Designing a helical minibinder against FrmR

The target is FrmR, a formaldehyde-responsive transcriptional repressor from Pseudomonadota.

Target sequence: MPYNDREKKQALTRVRRIKGQVAALEQALDEGTECGVILHQLAAVRGAVNGLMAVVLESYLREEFPDNETRTNSQRKSIDETISIVRSYLR

Starting design: SSEEEEEEEERKFRIKLLTTRLFVKKVILAHFQAQGDPDDERHIEKMKEAIAETRAALAALRAQ

The starting design is a 64-residue minibinder that lays its first helix across the target's helices and an adjoining loop. At one end, binder F13, K16, L17 and T20 gather around target F65. In the middle, binder F23, V24 and V27 meet target Y60, L61 and L57. At the other end, binder I28 and F32, joined by M47 from the second helix, rest against target Y89. Binder E10, R21 and Q35 add hydrogen bonds along the way.

All structures and outcomes here are computed predictions, and none has been checked by experiment. Each step applies one or more swaps to the working design, the best so far, and is judged against it.

Step 1. What does K16->A, in the binder's first helix, do?

Prediction: It gives a poorer predicted binder, so K16 stays. The lysine hydrogen-bonds to the backbone of target E64 and lies against E64 and F65. Alanine keeps only the F65 contact. New contacts appear elsewhere, but they apparently cannot make up for a long side chain that donates a hydrogen bond.

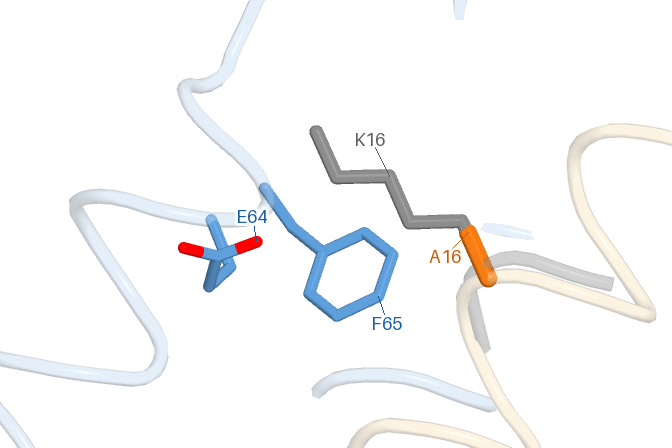
K16->A beside target E64 and F65, with the old side chain gray, the new one orange and target residues blue. In every panel, a dashed line is a polar contact in that particular model; some don't hold up in repeat predictions, and the text doesn't count them.

Step 2. What follows from making F13->W, K16->R, L17->F and K46->D together?

Prediction: The result is a better predicted binder and becomes the working design. W13 still meets target F65, Q75 and I79, and F17 still meets target F65, S78 and I79, both with larger side chains. R16 keeps the backbone bond to target E64 and adds a salt bridge to E69. Binder D46, on the second helix, only grazes target Y89. Broader packing and the charge pair may both help, but no swap can be credited alone.

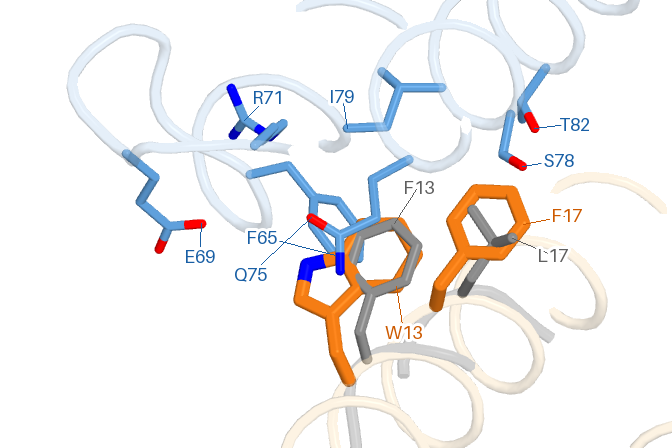
F13->W and L17->F near target F65, Q75, S78 and I79.

Step 3. How does the design fare with F17->I?

Prediction: It is about an equally good predicted binder, and F17 is retained. Isoleucine reaches the same target residues, F65, S78 and I79. Elsewhere, binder R21 regains a backbone bond to target S78 while binder E10 loses its bond to target Q75, among other shifts that may roughly cancel.

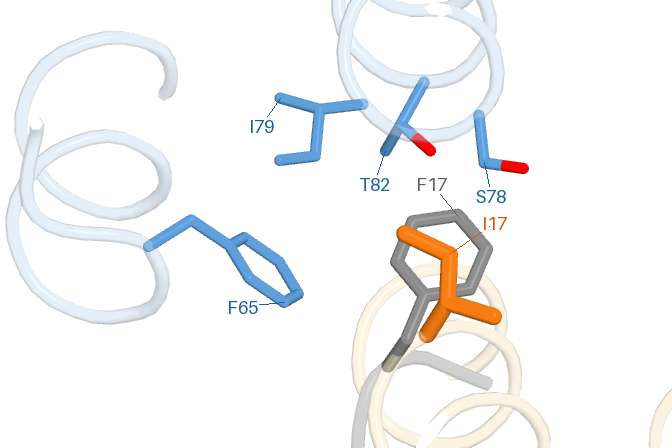
F17->I with target F65, S78, I79 and T82.

Step 4. What is the effect of E10->L, F23->G, V27->E and I28->M, spread along the first helix?

Prediction: This is a far poorer predicted binder and is set aside. The original residues engage target Q75, Y60, L57 and Y89, respectively, but the variant cannot be placed reliably, so its contacts are unknown. Leucine cannot replace a side-chain hydrogen bond, glycine removes a ring and tends to loosen helices, and glutamate brings charge to a hydrophobic site. Any of these could contribute.

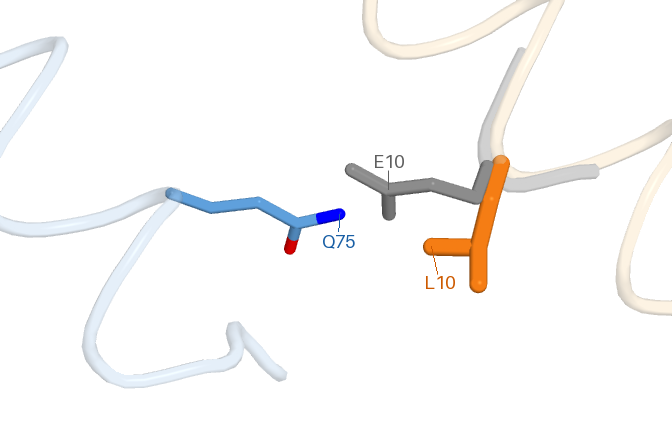
E10->L near target Q75, with the variant laid onto the earlier design's pose.

Step 5. What if W13->F restores the starting residue there?

Prediction: A far poorer predicted binder results, and W13 stays. Tryptophan covers target F65, Q75 and I79, whereas the phenylalanine variant has no dependable placement. The larger ring seems important in this sequence, although the starting design sits on the target with F13, so the need probably depends on the neighbouring residues.

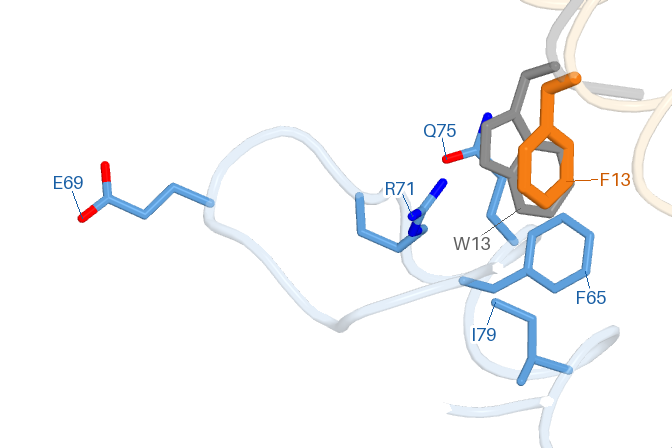
W13->F among target F65, E69, R71, Q75 and I79.

Step 6. How does R16->V compare?

Prediction: Valine makes a far poorer predicted binder, so R16 is kept. Arginine bonds to the backbone of target E64, leans on F65 and pairs with E69. With valine, the modelled complex is too uncertain to read. As with alanine earlier, a short nonpolar side chain presumably cannot hold the polar groups around the target's loop.

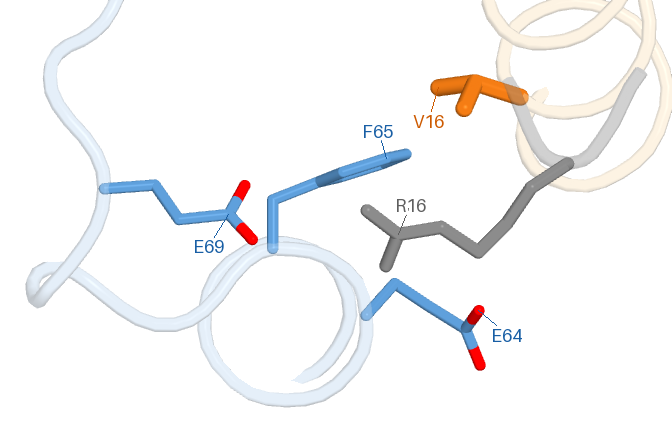
R16->V next to target E64, F65 and E69.

Step 7. What comes of T20->S, which removes a methyl group midway along the first helix?

Prediction: The swap yields a better predicted binder and is carried forward. Threonine touches target Y60, E64 and F65. Serine gives up E64, keeps the others and forms a hydrogen bond to Y60, which binder V24 now touches too. The smaller side chain may let its hydroxyl approach the tyrosine at a better angle.

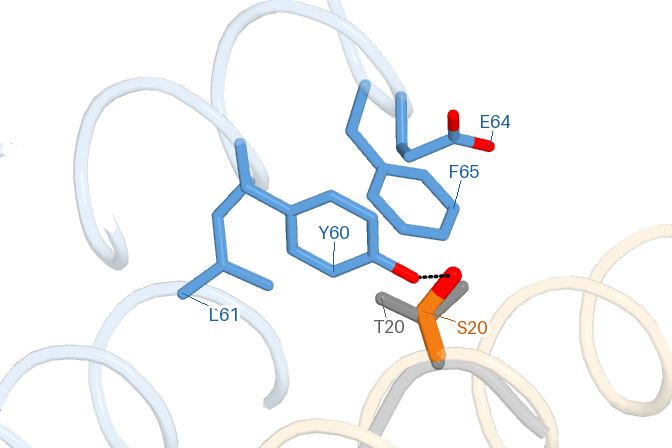
T20->S with target Y60, L61, E64 and F65.

Step 8. What happens one position along, with R21->L?

Prediction: The design becomes a better predicted binder, and L21 is adopted. Arginine forms a salt bridge with target E81 in the starting design, but by now it only brushes E81, T82 and I85. Leucine settles against target T82. A compact, helix-friendly side chain probably serves better here than a flexible charge without a firm partner.

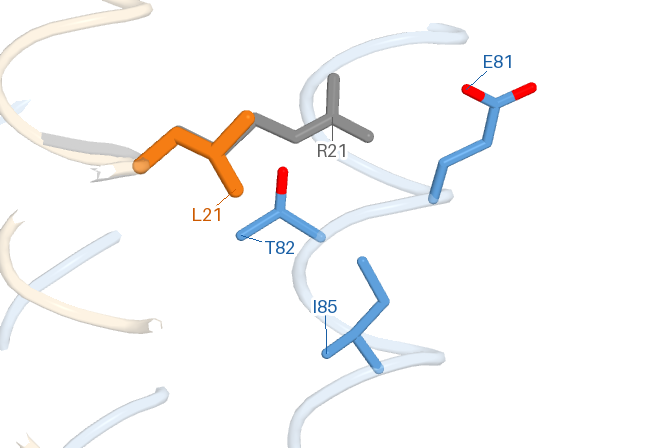
R21->L beside target E81, T82 and I85.

Step 9. What do T19->N in the first helix and D39->A, E41->A and H43->N in the second do together?

Prediction: They produce a better predicted binder, and all four join the working design. Binder positions 19, 39 and 41 make no lasting contact with the target before or after, and N43 lies against target Y89 as histidine does. The contacts do not explain the gain.

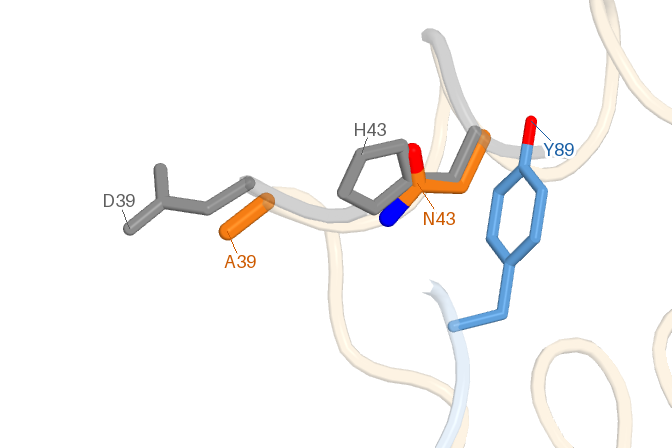
H43->N and D39->A, shown with target Y89.

Step 10. What does adding a hydroxyl through F32->Y change?

Prediction: The variant is a comparable predicted binder, so F32 remains. Either ring rests on target Y89, and tyrosine also hydrogen-bonds to that residue's backbone. Binder R14 gains a bond to target S74 as well. These bonds may do little more than replace ones made with water.

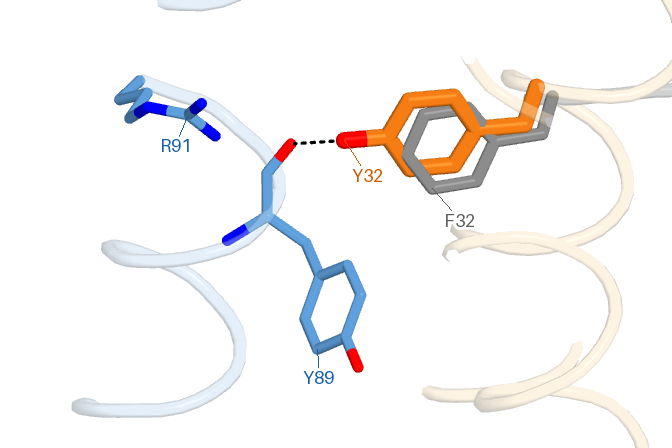
F32->Y near target Y89 and R91.

Step 11. How does F17->I fare in the present working design?

Prediction: This time it is a far poorer predicted binder, and F17 stays. Isoleucine again meets target F65, S78 and I79. Binder V24 loses touch with target T82, while binder W13 and I28 gain contacts, which hardly accounts for so large a drop. The contrast with step 3 shows that a swap's effect can depend on the rest of the sequence.

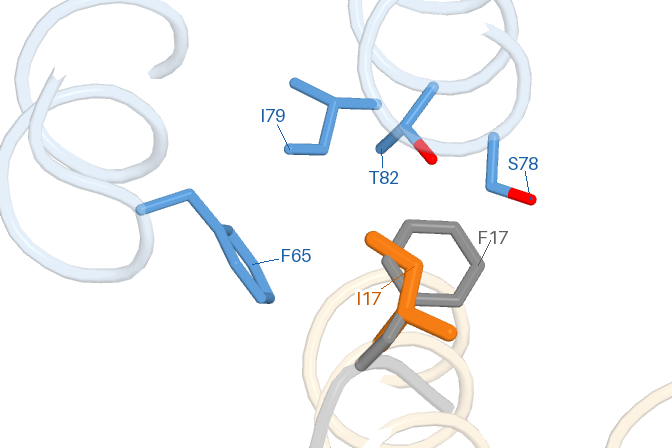
F17->I beside target F65, S78, I79 and T82.

Step 12. What results from combining E10->K, R14->P, R16->E and L21->F?

Prediction: The combination is a far poorer predicted binder and is dropped. Beforehand, binder E10 and R14 hydrogen-bond to target Q75 and S78, R16 pairs with target E69, and L21 touches target T82. Afterwards, no trustworthy arrangement emerges. Proline may disrupt the helix and E16 may repel target E64 and E69, though the individual effects cannot be separated.

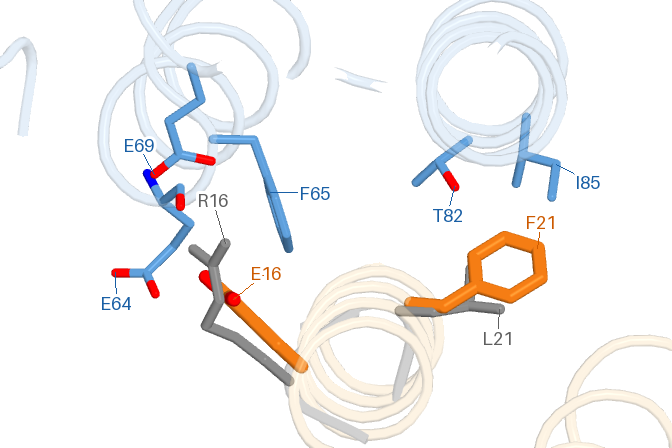
L21->F and R16->E with target E64, F65, E69, T82 and I85, the variant laid onto the earlier design's pose.

Step 13. What about W13->Y, V24->L and F32->L, along with D37->E in the binder's loop?

Prediction: Together they make a far poorer predicted binder, and none is kept. Y13 loses the contact with target I79. L24 keeps target Y60 but trades L61 and T82 for L57, and L32 still meets target Y89. E37 turns a glancing contact with target R46 into a salt bridge, while binder R14 and S20 lose their hydrogen bonds. The losses seem to outweigh the gains.

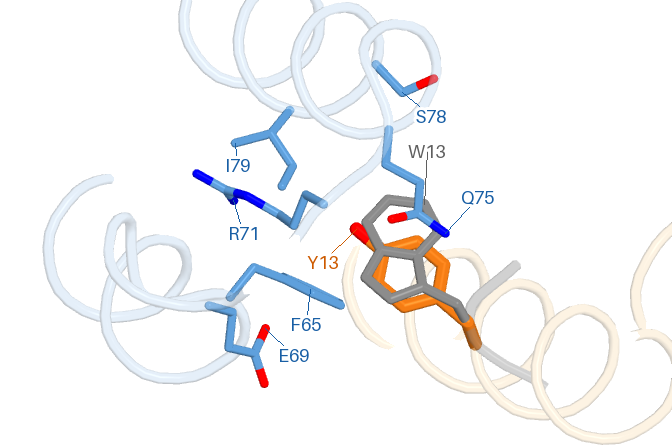
W13->Y near target F65, Q75, S78 and I79.

Step 14. How does the design respond to I28->Y?

Prediction: It becomes a far poorer predicted binder, so I28 is retained. Isoleucine touches target Y89, while tyrosine also reaches L90 and V86 and bonds to the V86 backbone. However, binder L21 and V24 come away from target T82, and binder N43 from target Y89. The bulky ring may win its own contacts by disturbing the fit around it.

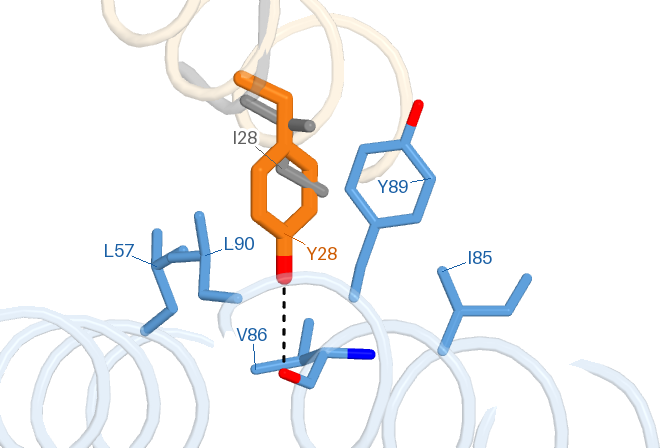
I28->Y among target L57, I85, V86, Y89 and L90.

Step 15. What does W13->Y do by itself?

Prediction: Alone, it gives a far poorer predicted binder, and W13 stays. Tyrosine keeps target F65 and Q75 but misses I79. Binder R14, R16 and V24 also lose their links to target S78, E69 and T82, respectively. Read alongside step 5, this suggests that tryptophan's fused rings help seat this end of the redesigned helix.

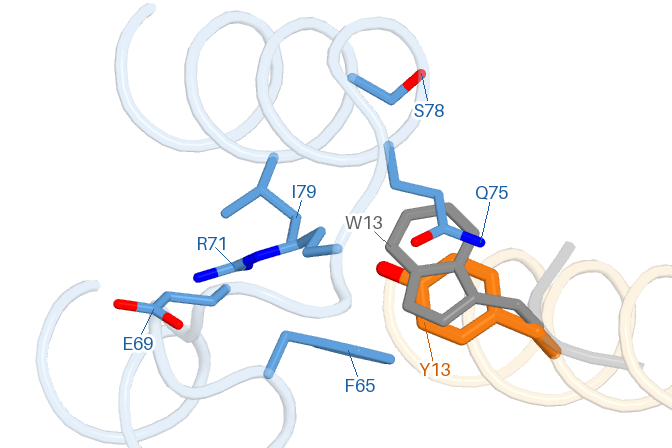
W13->Y with target F65, E69, Q75, S78 and I79.

Step 16. Where do R16->K, F17->I, L21->E and Q35->M leave the design?

Prediction: They leave it a poorer predicted binder and are not adopted. K16 keeps the backbone bond to target E64 but lacks the salt bridge to E69. I17 retains phenylalanine's partners, E21 adds a hydrogen bond to target T82, and M35 touches target R46 without glutamine's hydrogen bond. The lost polar links may matter, as may I17, although the drop is milder than with F17->I alone in step 11.

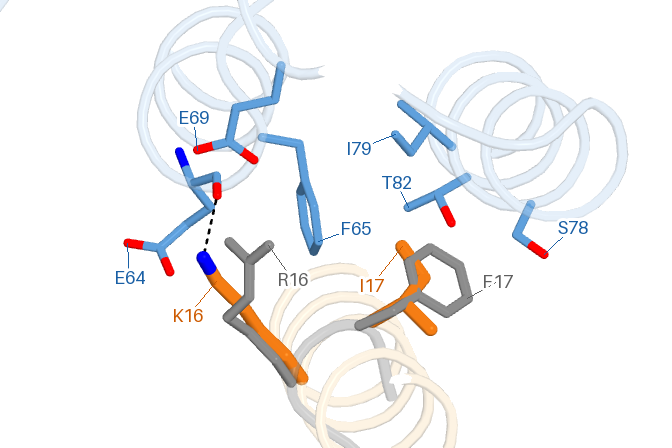
F17->I and R16->K near target E64, F65, E69, S78 and I79.

The best design overall is the one from step 9, a far better predicted binder than the start, with a confidently modelled interface. It carries F13->W, K16->R, L17->F, T19->N, T20->S, R21->L, D39->A, E41->A, H43->N and K46->D.

Final design: SSEEEEEEEERKWRIRFLNSLLFVKKVILAHFQAQGDPADARNIEDMKEAIAETRAALAALRAQ

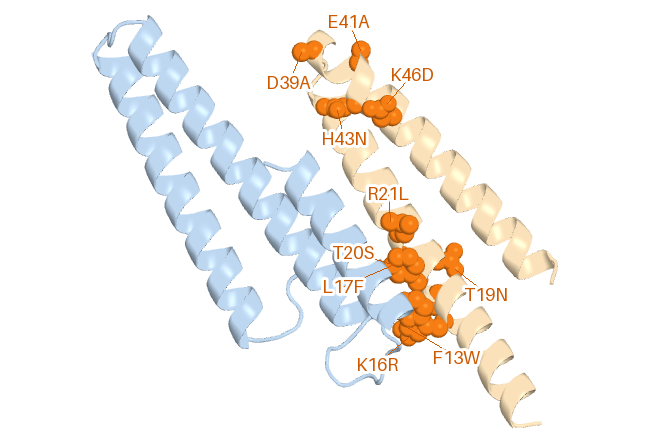
The whole final complex, with the target pale blue, the binder pale orange and side chains that differ from the start as orange spheres.

Against FrmR, the predictions favor a helix with large aromatic residues, W13 and F17, over target F65 and I79, and a long, positive R16 reaching the target's E64 backbone and E69. In the middle they prefer a small hydroxyl at binder position 20 for target Y60 and leucine at 21 for target T82. Hydrophobic binder residues F23, V24 and V27 cover target Y60, L61 and L57, though they are varied only in groups. Binder I28, F32, N43 and M47 surround target Y89, with tyrosine tolerated at 32. Binder H31 rests on target M53 and L90, and binder E10, R14 and Q35 supply hydrogen bonds toward the ends.

The predictions disfavor smaller rings at binder position 13, short nonpolar side chains at 16, isoleucine at 17 in the final sequence and tyrosine at 28. Glycine or proline in the contact helix and charge on its hydrophobic face also look risky, on the weaker evidence of combined swaps. They favor preserving the fit along the whole helix over adding a contact at any one position.